Student: The target is RNA 2',3'-cyclic phosphodiesterase from Candidatus Desantisbacteria.

Target sequence: MEKVRTFIAVELLQEIKENLKDIQEELKRANADLKWVKPENIHLTLKFLGSIPVQWIAEISDELKRGLTDFGSFSIEIAKLGSFPEKGKPRVIWAGISKGSEDLFRLQEKVEDSLRKFNFPQEDREYTPHLTIGRVKGPKNIDRLQELIKTKNDLQLGSMIVEDISIIRSDLKPDGPVYTTLKKVEL

Starting minibinder: RKVTKEQFFDLAYDQLFEKYGGSIANLPPFAVIDELYNGMSIEEMMEYFKSNPEYKFLYDVLKEFV

A model of the two together, with the target as the first chain:
Amino acid sequence: MEKVRTFIAVELLQEIKENLKDIQEELKRANADLKWVKPENIHLTLKFLGSIPVQWIAEISDELKRGLTDFGSFSIEIAKLGSFPEKGKPRVIWAGISKGSEDLFRLQEKVEDSLRKFNFPQEDREYTPHLTIGRVKGPKNIDRLQELIKTKNDLQLGSMIVEDISIIRSDLKPDGPVYTTLKKVEL
Amino acid sequence: RKVTKEQFFDLAYDQLFEKYGGSIANLPPFAVIDELYNGMSIEEMMEYFKSNPEYKFLYDVLKEFV
Repeated sequence: MEKVRTFIAVELLQEIKENLKDIQEELKRANADLKWVKPENIHLTLKFLGSIPVQWIAEISDELKRGLTDFGSFSIEIAKLGSFPEKGKPRVIWAGISKGSEDLFRLQEKVEDSLRKFNFPQEDREYTPHLTIGRVKGPKNIDRLQELIKTKNDLQLGSMIVEDISIIRSDLKPDGPVYTTLKKVEL
Repeated sequence: RKVTKEQFFDLAYDQLFEKYGGSIANLPPFAVIDELYNGMSIEEMMEYFKSNPEYKFLYDVLKEFV
């Protein structure tokens, strides 16, 4: 039986991906040791499903359609940069969600509820929407990078209306994952 | 398989982000991977993943690359 690694996410507008690419290029000037997330791979994950039978995709799409009936579209704003952990040795550089976080939280809860019949593991940690844009590979010039990040407190990276969610397959290659959108579900 | 240790580490990290990236507070898995990288071969890392339930998914995904 064929299985595919799958997750549910909000895909970003091309304009926002370009803004994220531009800020990544600016941050690269610190010459810190990071692996930057490919702009085309940046998204807002709602739920990881893992390796599932390919035959489940249609039923998952149908359950999401039922559960999201009358949910409605909403706006989000992407703003600010941060690192995690904030103190000590950072692991992750991220862009924040400054507006629409409550709507994203409700959407994530509805996705969880809609897929209960499949018995996916539930995440017991608090959902905190964010856009990972890079991961730290070593200590080189991290102080310089952190100083650049601190100057971006007023950074605006764009806004968009969230009108749908995507069911995405992940294919792991030697040089990283390749993502393919299998289905979209309107809100 | 035809991956370097650095490629293997990058793949492991990508899989952690794929699974846990919706919750930024998941530091313990990421910190463990950093420590393993500095102290273990690919073979040793794979054995650790295989024997620990929290990391078994990494073994299952990465075994094709070893």

Tutor: All structures and binding effects here are predictions from modelled interfaces, not measurements.

Student: What does K19Q+F57E do? Binder Lys19 rests against target Phe48, while Phe57 has no steady contact.

Tutor: Predicted affinity rises, making this the parent sequence. Both new side chains lie against Phe48. Trading a positive charge for a negative one may suit this basic target.

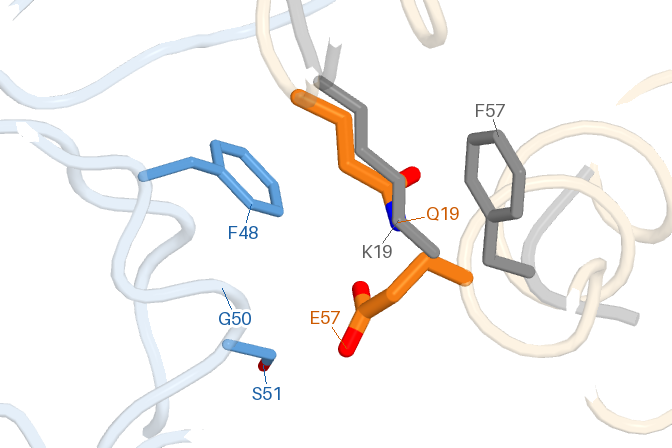
K19Q+F57E near target Phe48, Gly50 and Ser51, with old side chains gray, new ones orange and target residues blue. These views use one predicted model apiece and draw its polar contacts as dashes; the text counts only contacts that most of the models share.

Student: And G22A+N26Q? Binder Gly22 hydrogen-bonds backbone to backbone with target Thr128, and Asn26 touches target Arg125.

Tutor: Predicted affinity holds about level, so the parent sequence stays. Both contacts survive, and Ala22 adds one with target Tyr127, without evident net benefit.

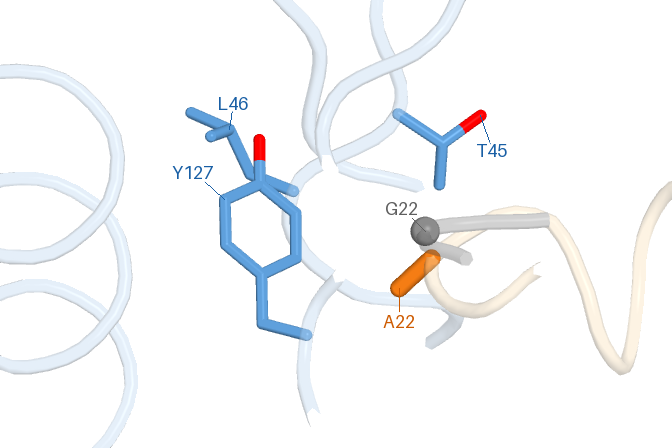
G22A with target Thr45, Leu46 and Tyr127.

Student: What about F30H+F65P? Binder Phe30 lies against target Arg91 and Val92, and Phe65 against target Pro174.

Tutor: Predicted affinity falls sharply, and the pair is discarded. No reliable pose emerges. Histidine is more polar and proline can disrupt a helix, so either could be responsible.

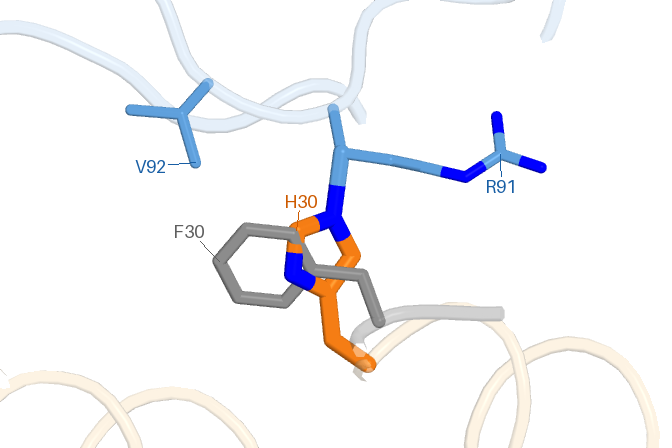
F30H with target Arg91 and Val92.

Student: How does Y13D+F17D fare? Binder Tyr13 leans on target Arg135, while Phe17 grazes target Thr132.

Tutor: It is expected to enhance affinity and joins the parent sequence. Both aspartates form salt bridges with Arg135, and Asp13 also pairs with target Arg91. Charge complementarity probably helps, although binder Asp10 loses its bridge to Arg135.

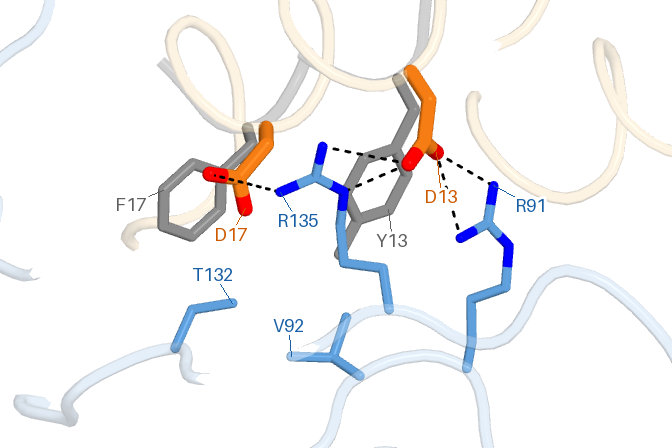
Y13D+F17D with target Arg91, Val92, Thr132 and Arg135.

Student: Next is D14W+I24H. Binder Asp14 pairs with target Arg135 and touches Pro177; Ile24 contacts target Phe84.

Tutor: Predicted affinity falls, so neither is kept. Trp14 spreads over the target's Arg135 and its Pro174 to Pro177 stretch, while His24 shifts to target Arg125. The wider coverage apparently cannot replace a salt bridge and a hydrophobic contact.

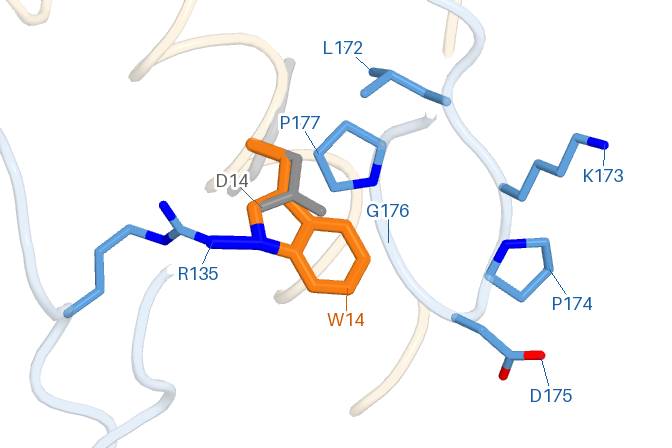
D14W with target Arg135 and Pro174 through Pro177.

Student: And E57L+F65L? Binder Glu57 now only brushes target Gly50 and Ser51, and Phe65 meets target Pro174.

Tutor: This is expected to reduce affinity greatly and is dropped. With no dependable pose, I can only suggest that the acid, the aromatic ring or both matter.

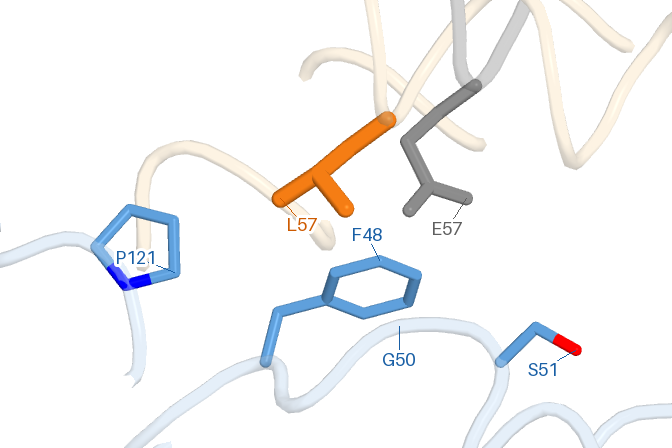
E57L with target Phe48, Gly50, Ser51 and Pro121.

Student: What follows from S23W+F30G? Binder Ser23 hydrogen-bonds to target Glu126's backbone, and Phe30 touches target Arg91.

Tutor: Predicted affinity falls, leaving the parent sequence unchanged. Trp23 covers the target's Glu123 and Arg125 to Tyr127, but Gly30 has no lasting contact. Glycine may also weaken the binder's second helix.

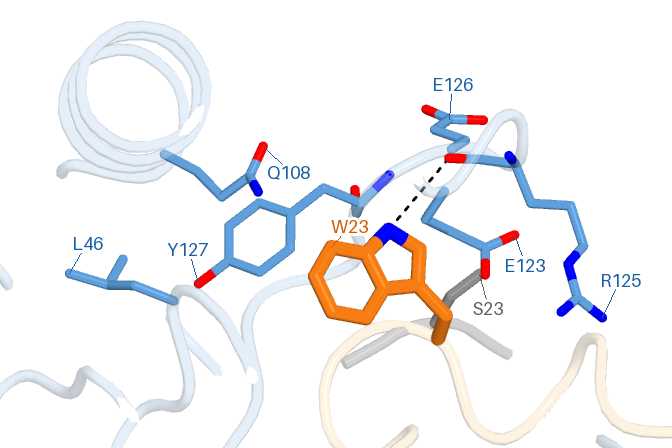
S23W with target Glu123, Arg125, Glu126 and Tyr127.

Student: What of D13K+N26Y? Binder Asp13 bridges target Arg91 and Arg135; Asn26 hydrogen-bonds to target Arg125.

Tutor: Predicted affinity rises, and both edits are carried forward. Tyr26 settles against target Val92 and His130, hydrogen-bonding to the histidine. Lys13 still touches Arg135, but the salt bridges from binder positions 13 and 17 vanish. Tyrosine's fit may outweigh that loss, though the edits are not separated.

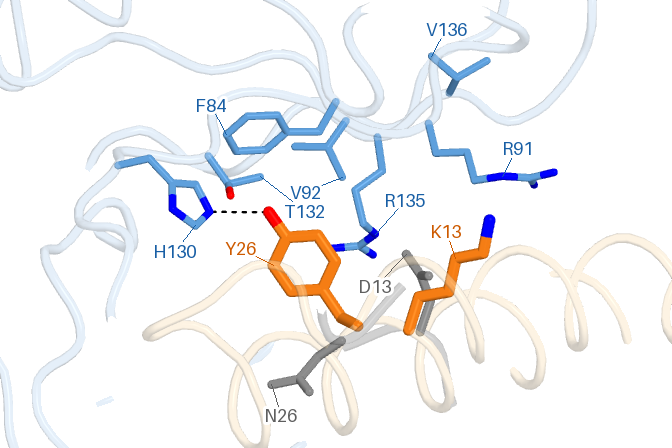
D13K+N26Y with target Arg91, Val92, His130 and Arg135.

Student: Then K13E+D14I? Binder Lys13 lies along target Arg135, which Asp14 bridges while touching target Pro177.

Tutor: Predicted affinity falls steeply, so we keep the parent sequence. Glu13 pairs with target Arg91 and Lys137, while Ile14 retains only Pro177. Since an acid at binder position 13 was tolerated earlier, losing Asp14 is the likelier cause.

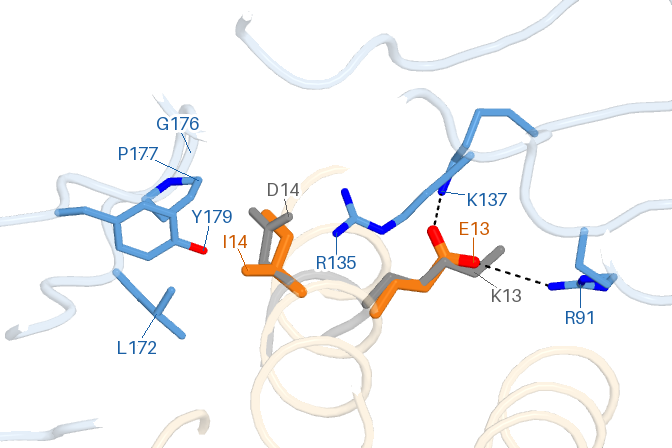
K13E+D14I with target Arg91, Arg135, Lys137 and Pro177.

Student: How about D10Q+F65Y? Binder Asp10 touches target Lys35 and pairs with Lys137; Phe65 sits against target Leu172 and Pro174.

Tutor: A large reduction in affinity is expected, and neither edit stays. Gln10 scarcely reaches Lys35, while Tyr65 keeps Pro174 and hydrogen-bonds to Leu172's backbone. Binder Glu6 and Asp14 also lose salt bridges, suggesting that the charged network unravels.

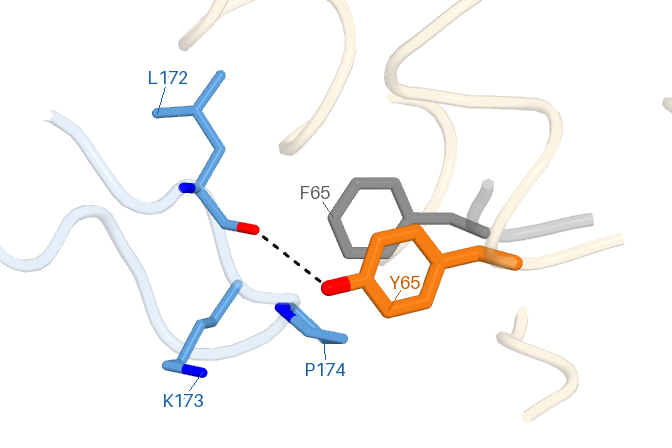
F65Y with target Leu172, Lys173 and Pro174.

Student: And Q19K+F30Y? Binder Gln19 contacts target Phe48, and Phe30 contacts target Arg91, Val92 and Arg135.

Tutor: Predicted affinity falls substantially, and the pair is set aside. Both positions keep their partners, so the contacts offer little explanation. The restored positive charge or the added hydroxyl might be unfavorable.

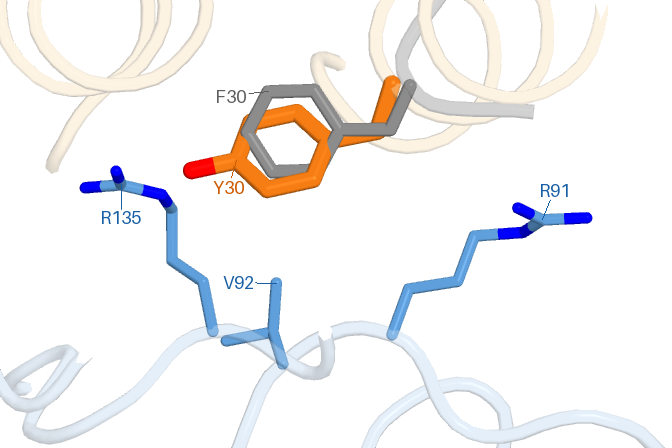
F30Y with target Arg91, Val92 and Arg135.

Student: What does Q15V+G22A do? Binder Gln15 hydrogen-bonds to target Arg5, and Gly22 to target Thr128's backbone.

Tutor: The step is expected to enhance affinity and becomes the parent sequence. Val15 bonds to Arg5 through its backbone, and binder Glu57 gains a salt bridge there. Ala22 keeps its backbone bond and touches target Tyr127. Valine may make room around Arg5, but neither edit appears alone.

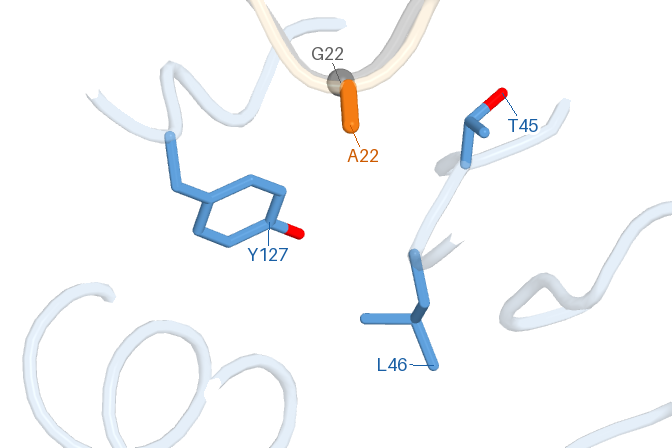
G22A beside target Thr45, Leu46 and Tyr127.

Student: What about E18F+P28T? Binder Glu18 bridges target Arg5, hydrogen-bonds to Ser170 and Tyr179, and touches Phe48. Binder Pro28 skims target Arg125.

Tutor: Predicted affinity falls heavily, so both are left behind. Phe18 makes only glancing contacts and Thr28 nothing steady. A phenyl ring cannot supply glutamate's polar bonds, which probably explains much of the loss.

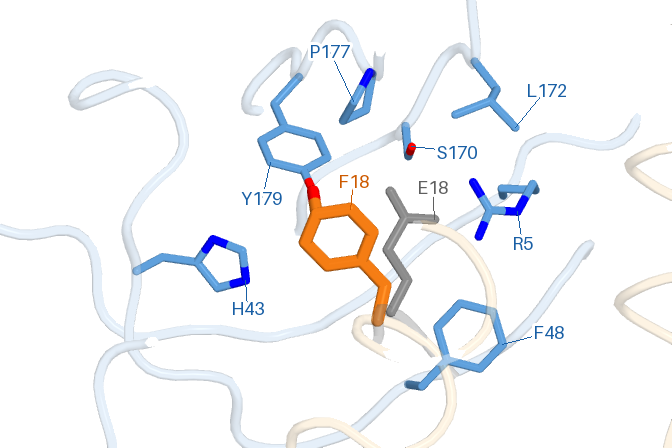
E18F with target Arg5, Phe48, Ser170 and Tyr179.

Student: And L27R+E57K? Binder Leu27 nestles against target Phe84, Pro85 and Arg91; Glu57 bridges target Arg5 and touches Phe48.

Tutor: This is expected to reduce affinity markedly and is not adopted. Arg27 turns toward target Glu123 and Asp124, forming salt bridges but approaching the like-charged Arg125. Lys57 merely brushes target Pro121. Abandoning the hydrophobic patch and Arg5 plausibly costs more than the new bridges return.

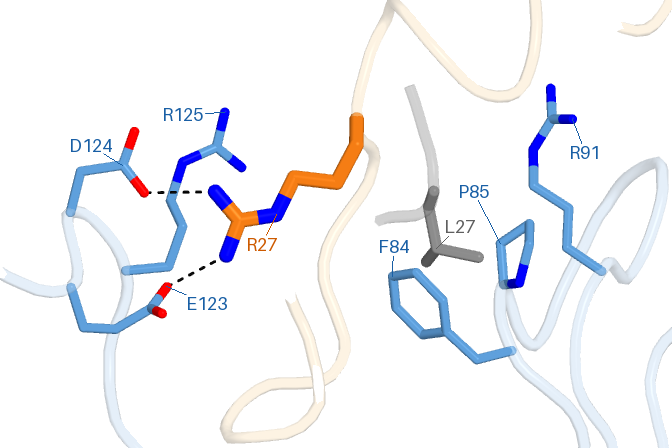
L27R with target Phe84, Pro85, Arg91, Glu123, Asp124 and Arg125.

Student: How does E6D+D10E fare? Binder Glu6 pairs with target Lys137. Asp10 bridges target Lys35 and Lys137 and makes a backbone hydrogen bond with Arg135.

Tutor: Predicted affinity falls a long way, and the parent sequence stands. Asp6 loses steady contact, while Glu10 still touches both lysines but bridges Arg135 instead. Charge is unchanged, so side-chain length seems to matter.

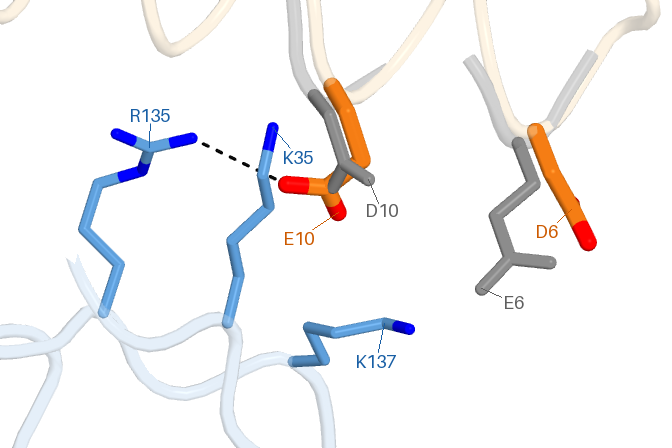
E6D+D10E with target Lys35, Arg135 and Lys137.

Student: Which design comes out best overall?

Tutor: The one carrying Y13K+Q15V+F17D+K19Q+G22A+N26Y+F57E relative to the start. Its predicted affinity is far higher, and its modelled interface is confident.

Final sequence: RKVTKEQFFDLAKDVLDEQYGASIAYLPPFAVIDELYNGMSIEEMMEYFKSNPEYKELYDVLKEFV

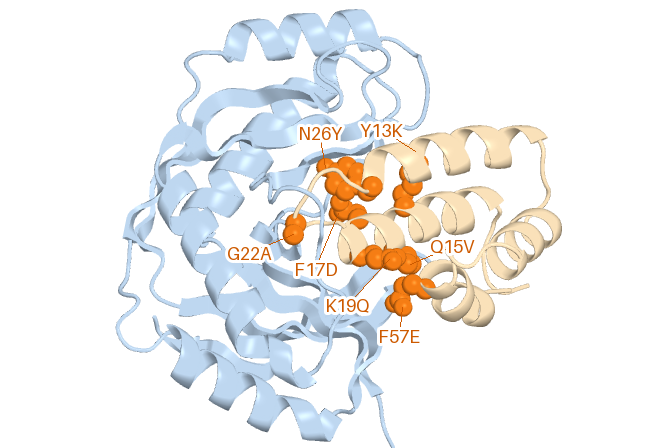
The final complex, with the target pale blue, the binder pale orange and side chains differing from the start as orange spheres.

Student: So what does this target want from a binder?

Tutor: The predictions favor precisely placed acids: binder Glu6, Asp10 and Asp14 facing target Lys35, Arg135 and Lys137, and binder Glu18 and Glu57 facing target Arg5, with Glu18 also bonding to target Ser170 and Tyr179.

They also favor hydrophobic packing: binder Ile24 and Leu27 on target Phe84, Phe30 on target Arg91 and Val92, and Phe65 on target Leu172 to Pro174. Binder Tyr26 combines packing with a hydrogen bond to target His130. The best design also has small nonpolar residues at binder positions 15 and 22, and neutral glutamine at 19.

Because the edits come in pairs, individual credit is uncertain. Still, the predictions argue against removing or resizing those acids, replacing Phe30 or Phe65, and trading established contacts for bulk or for salt bridges elsewhere.